Changing a minibinder against a Clostridiaceae phosphoesterase

The target is a phosphoesterase from Clostridiaceae.

Target sequence: MERYVLVCTIGGNALKFHEKLRNDVCYKFKKRKAKLPAHFTIKAPFETDKIEDMLKVLQEFQKNNHKTQIKIQEYGKFRKDVIYMNVKVSPEAKKTHDELIDELSKIPWINFKSNEGKNKVFHCTIVSKRIQDKFKEIWDYVNKYPCDFDEYFDNISLYMWNKNTWILLKRYDLK

Starting minibinder: QELTEAEQKVDAAMDDILERYGPLLNKVDPEIEKKIQKAVYDFYKGRLSYEQLNSIFKELFKININ

This is the structural model for those sequences.
Amino acid sequence: MERYVLVCTIGGNALKFHEKLRNDVCYKFKKRKAKLPAHFTIKAPFETDKIEDMLKVLQEFQKNNHKTQIKIQEYGKFRKDVIYMNVKVSPEAKKTHDELIDELSKIPWINFKSNEGKNKVFHCTIVSKRIQDKFKEIWDYVNKYPCDFDEYFDNISLYMWNKNTWILLKRYDLK
Amino acid sequence: QELTEAEQKVDAAMDDILERYGPLLNKVDPEIEKKIQKAVYDFYKGRLSYEQLNSIFKELFKININ
């Protein structure tokens, strides 16, 4: 039984910007840096001893799907718990994402909870958890640095939890 | 500084809560906001189990979650 997360990692200039901003915020406000690189989540962390069922779906999905456009634009928040860069999926990216959700949902042990499936808020977290005490200060600081990037939903990346970090198990590039 | 095993479990459980309820948290009246603030604080302090926190959120938002 291992713990996994399925994401799209964000590349390009948005990645560079995210890394600088996250490092700066975490250093300035003494907050912990997340272990995953810049990403939006396709399937929130889950545990299984049958990961091979997912690997088959992802391999087949990769063969039949191409990269699509997204915008990384403006900041958002979930109350005083998460600060993120908005991920604005194109109609094509949304369609590809939702088809992936459909294929994953065929796996008997997968369950997409409320707001995790097709009706999710796509976001790329900068800082989260244990930030309530300094939330206003962090929010104001982040908003000094505008973000506006054109990027791609060009990969589906499976990470596995190992000891105290996420290790990339398999990356499926979309062409 | 590394999280203890207990803190890692709390943070993992909080990730699940934020995925379920995140979008709903932004549009709440002041009374509900106070209850959320207390519940989240108590959860990070280890005063609530995941099941207790989830039950509080289900009641606040009147949502059936499988």

All structures and outcomes here are computed predictions, plausible but not verified by measurement.

The first step is E2Q+R20P, under which predicted binding is far worse. The binder's loop residue E2 forms a salt bridge with target K35 and a hydrogen bond to N164. Its R20, in helix 1, lies against the like-charged target K113 but also makes a backbone hydrogen bond with N115. Proline removes that charge, yet it lacks a backbone NH and may disrupt the helix. The variant cannot be placed reliably, and neither change can be blamed alone. The starting design remains the current lead.

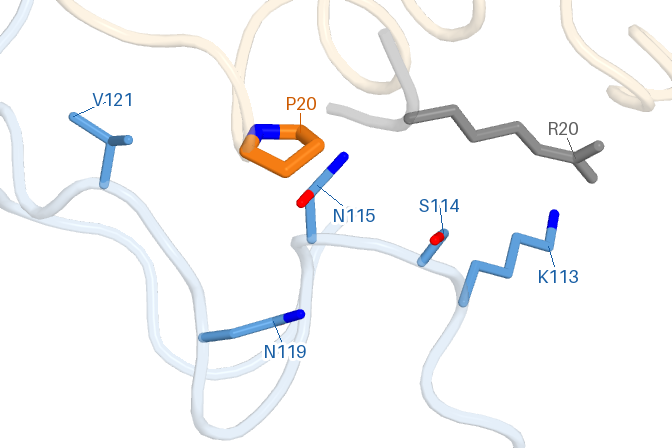
R20P overlaid on the earlier pose, with the old side chain gray, the new one orange, and target residues including K113 and N115 blue. The close-ups each come from a single predicted structure, whose polar contacts are dashed; the discussion ignores those that don't recur across predictions.

Introduce I36L and what you get is a decline in predicted binding. I36, in the binder's helix 2, rests against target R79. Leucine has the same size but branches differently, so shape may matter here, though there is no trustworthy pose to confirm it. Isoleucine stays.

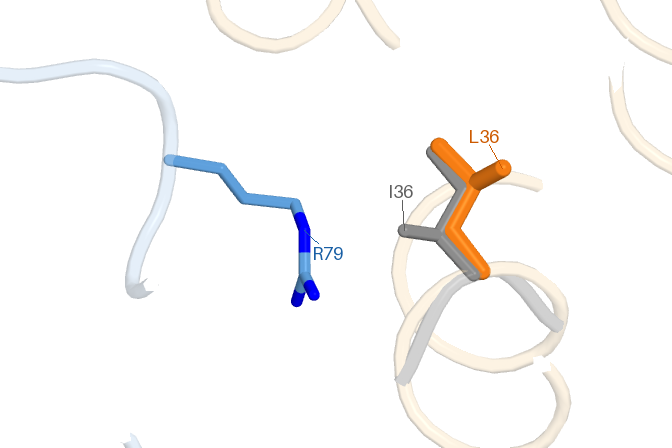
I36L beside target R79.

Modeling suggests that, with E2Q+P23M, the binder loses affinity. P23 in helix 1 nestles against target F78, N115 and V121, where a compact ring may fit better than a long, flexible methionine. The variant's placement is uncertain, however, and E2Q removes the charge that pairs with target K35, so either change could be responsible. Both are dropped.

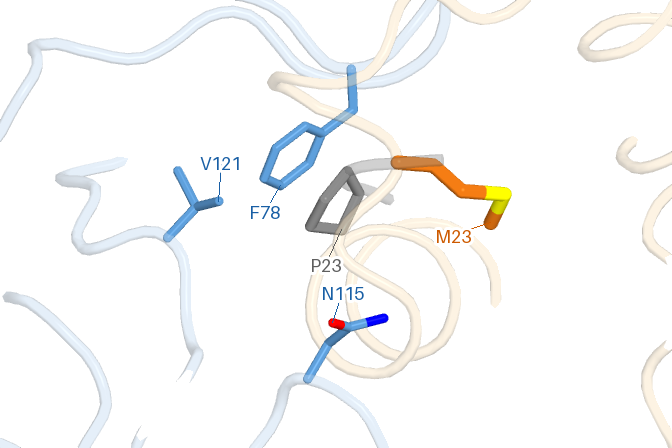
P23M overlaid on the earlier pose, with target F78, N115 and V121.

Relative to the current lead, Y44E is predicted to make a poorer binder. Y44 in helix 2 lies against target K129 and R130. An acid looks like a natural partner for them, but no dependable pose emerges. The ring's broad contact with those long side chains may be worth more than a charge, and tyrosine is retained.

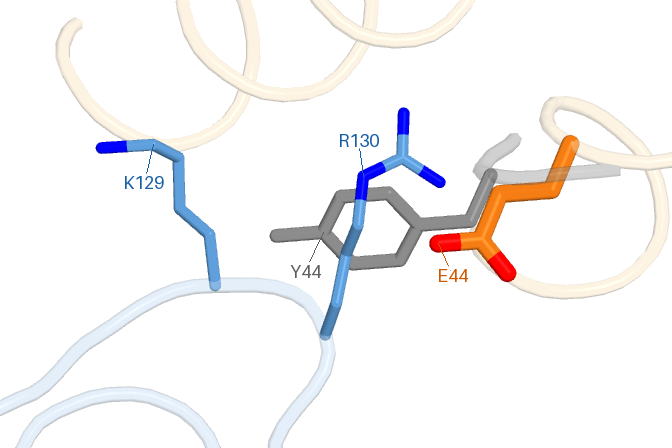
Y44E overlaid on the earlier pose, with target K129 and R130.

When Q8N+Q37D is introduced, modeled binding improves. In helix 2, Q37 only grazes target R79, K80 and Q132, whereas D37 forms salt bridges with R79 and K80. In helix 1, position 8 keeps light contact with target W161 and N164 and leaves K163. Elsewhere, binder D11 gains a salt bridge to target R32, while binder P23 and Y44 lose contact with target N115 and K129, respectively. Charge pairing is an appealing explanation, but the changes are not tested separately. Both enter the current lead.

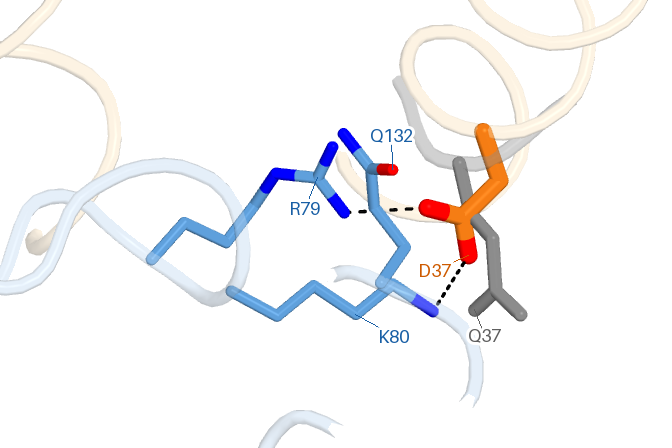
Q37D with target R79, K80 and Q132.

With D37E, affinity is expected to stay about the same. The longer acid keeps the salt bridge to target K80 and loses the one to R79, while binder M14, D15 and Y44 gain contact with target K129. These shifts may offset each other, suggesting that the acid's exact length matters little. The current lead keeps D37.

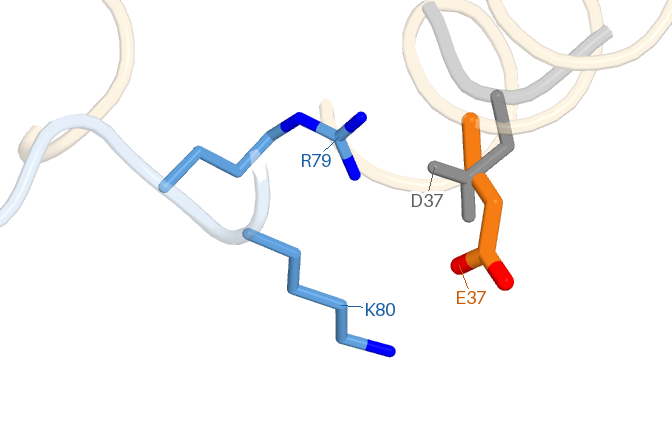
D37E with target R79 and K80.

Under L18Y, predicted binding is better. L18 in helix 1 sits against target D81 and V82. Tyrosine preserves both contacts and adds hydrogen bonds to target D81 and Q132, so a ring tipped with a hydroxyl seems to suit this partly polar patch. That apparently outweighs losing binder D11's salt bridge to target R130 and most of binder I36's contact with target R79. Y18 is carried forward.

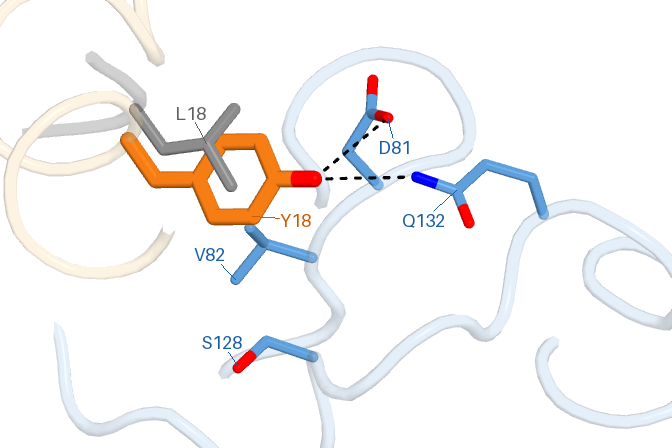
L18Y with target D81, V82, S128 and Q132.

Introduce Y18R and you get a steep decline in predicted binding. Arginine touches target V82 and S128 and hydrogen bonds to the S128 backbone, but it gives up both of tyrosine's hydrogen bonds and forms no salt bridge with target D81. Binder N8 also loses contact with target W161, while binder D11 regains target R130. A nearby opposite charge evidently does not guarantee a pairing. Y18 stays.

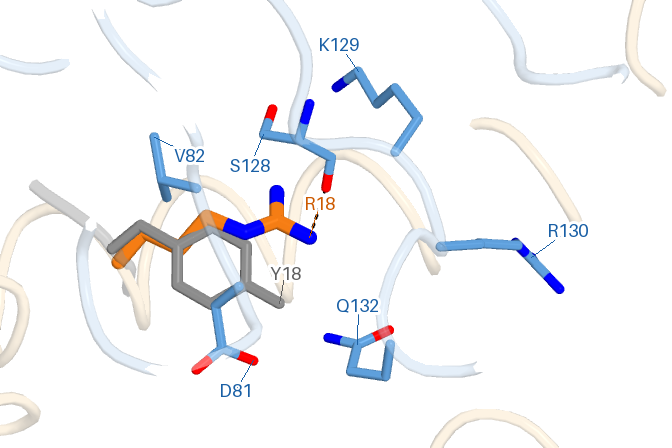
Y18R among target residues including D81, V82, S128 and Q132.

Modeling suggests that D37Y costs the binder a great deal of affinity. Tyrosine cannot replace aspartate's salt bridges to target R79 and K80, and the variant finds no convincing pose. Since glutamate is tolerated here, lost charge is a likely cause, perhaps compounded by bulk. D37 is kept.

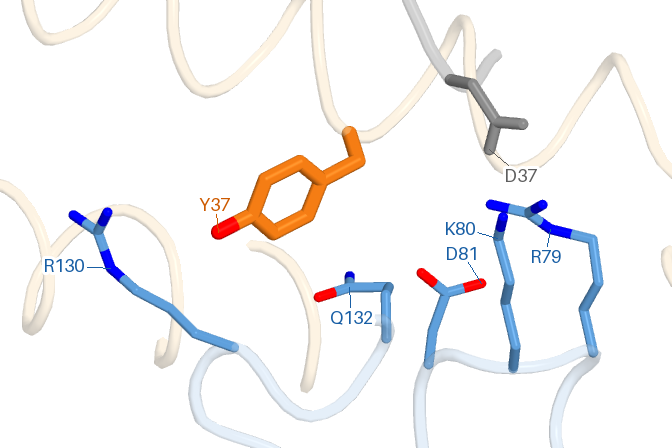
D37Y overlaid on the earlier pose, near target residues including R79 and K80.

Relative to the current lead, D16Y+Y18K gives a far poorer binder in the predictions. In helix 1, D16 only brushes target A44 and P45, while Y16 settles against A44. Binder K18 still touches target D81 and V82, but trades the hydrogen bonds to D81 and Q132 for one to the S128 backbone. Binder D11 again recovers target R130. The resemblance to Y18R points toward position 18, although D16Y could contribute. Neither is adopted.

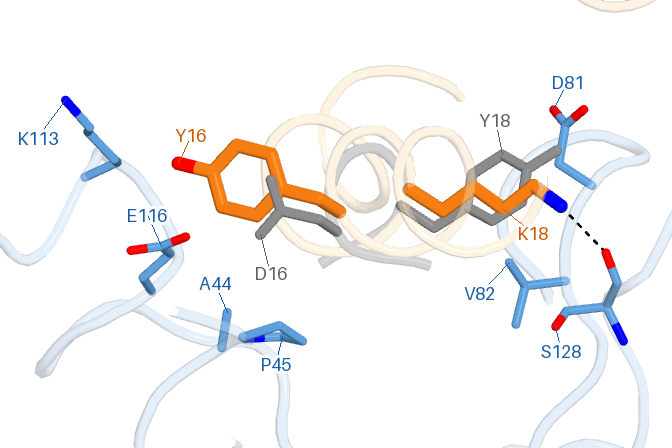
D16Y+Y18K with target residues including A44, D81, V82 and S128.

When D11W is introduced, computed binding is greatly weakened. D11 in helix 1 forms a salt bridge with target R32 and touches K129. Tryptophan lies against target R32, K129 and R130, but the salt bridge is gone and the pose shifts, with binder L25 now meeting target D81. Extra surface seems a poor substitute for a small acid in this basic patch, so D11 remains.

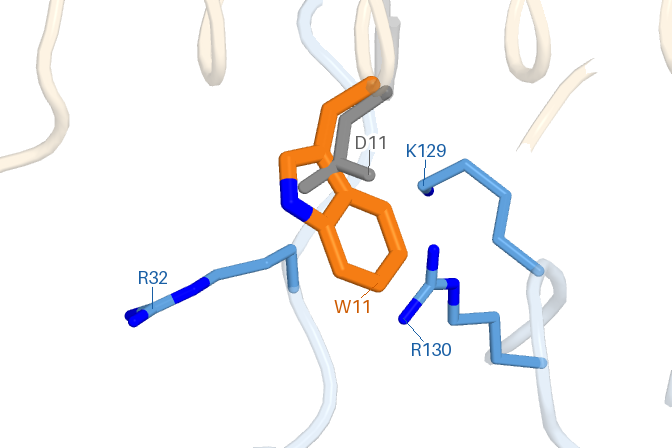
D11W with target R32, K129 and R130, the old binder overlaid on the new pose.

With G22V, affinity is expected to fall sharply. G22 in helix 1 makes only glancing contact with target F78. Valine may crowd a close approach or strain a backbone shape that glycine allows, but without a reliable pose both ideas are guesses. Glycine stays.

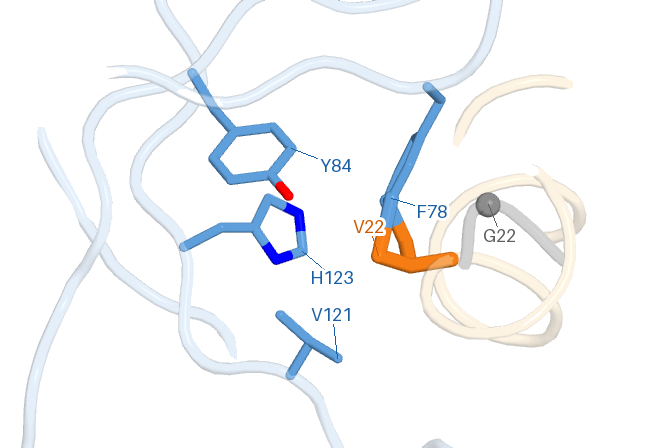
G22V with target F78, Y84, V121 and H123.

Under A12Q, modeled binding is better. A12 in helix 1 scarcely reaches target R3. Glutamine hydrogen bonds to R3 and rests against both it and target W161, while binder P23 regains contact with target N115. The longer polar side chain probably spans a gap that alanine leaves open. Q12 joins the current lead.

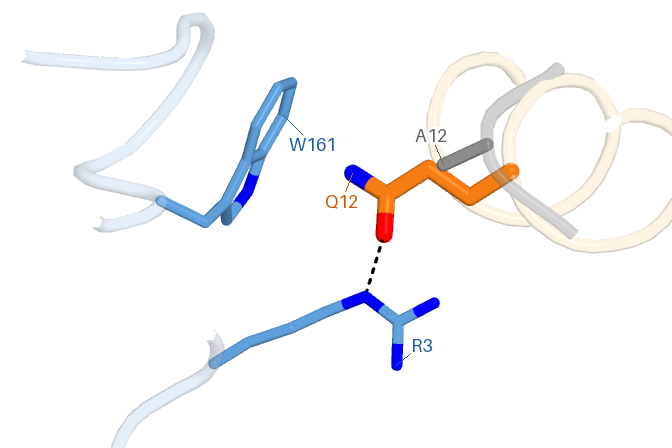
A12Q with target R3 and W161.

Introduce I36M and the result is a decline in predicted binding. Binder I36 now only skims target R79, and methionine makes fuller contact with it, so the contacts do not explain the result. With leucine also unfavorable, isoleucine's branching may matter to helix 2 itself. I36 is retained.

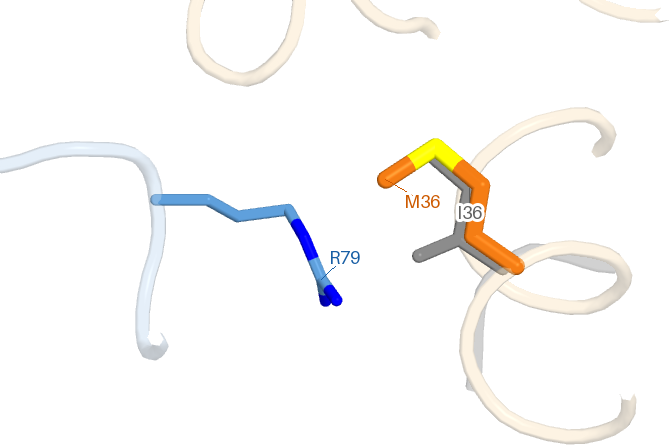
I36M beside target R79.

Modeling suggests that, with A13G+E33S, the binder gains affinity. Position 13 in helix 1 has no lasting target contact before or after. In helix 2, E33 lies against target R79 and forms a salt bridge with it, whereas S33 offers a hydrogen bond. Binder L25 gains contact with target F78, and binder P23 loses target N115. A smaller residue might let this region settle, but the contacts give no clear explanation and neither change is isolated. Both are kept.

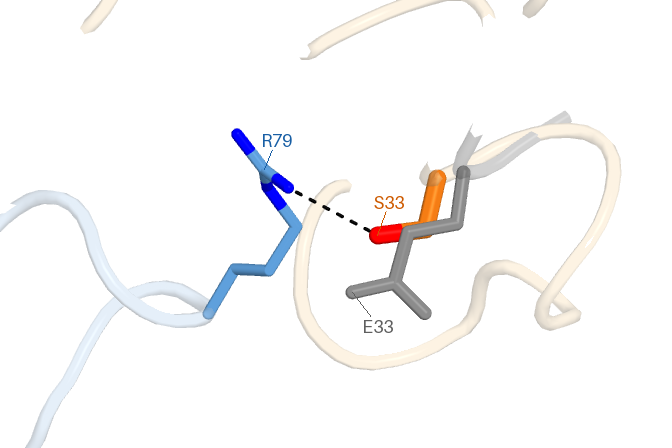
E33S beside target R79.

The best design overall carries Q8N+A12Q+A13G+L18Y+E33S+Q37D. It is predicted to bind far better than the start, with a confidently modeled interface.

Final sequence: QELTEAENKVDQGMDDIYERYGPLLNKVDPEISKKIDKAVYDFYKGRLSYEQLNSIFKELFKININ

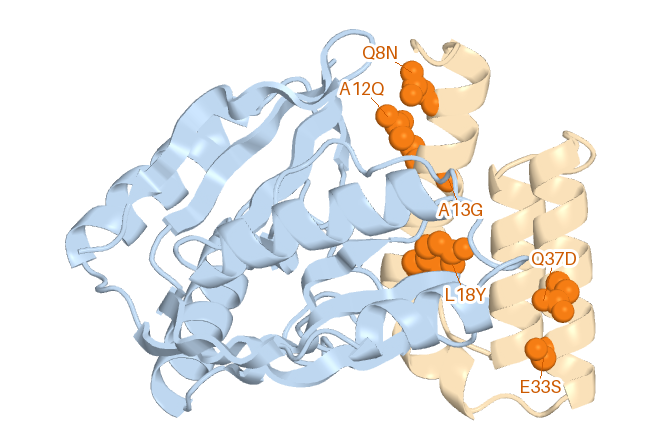
The final complex, with the target pale blue, the binder pale orange, and side chains that differ from the start as orange spheres.

Against this target, the predictions favor well-placed acids: binder D11 for target R32, D15 for target K129, and aspartate or glutamate at 37 near target R79 and K80. They also favor side chains that combine close contact with hydrogen bonding, most clearly binder Y18 at target D81, V82 and Q132, and binder Q12 at target R3. Binder N8, G13 and S33 have support only as parts of pairs.

They favor keeping the binder's G22, P23 and N26 around target F78, isoleucine at 36 against target R79, and tyrosine at 44 against target R130. They argue against aromatics replacing the acids at binder positions 11 and 37, positive charge at 18, valine at 22, glutamate at 44 and, less certainly, proline at 20.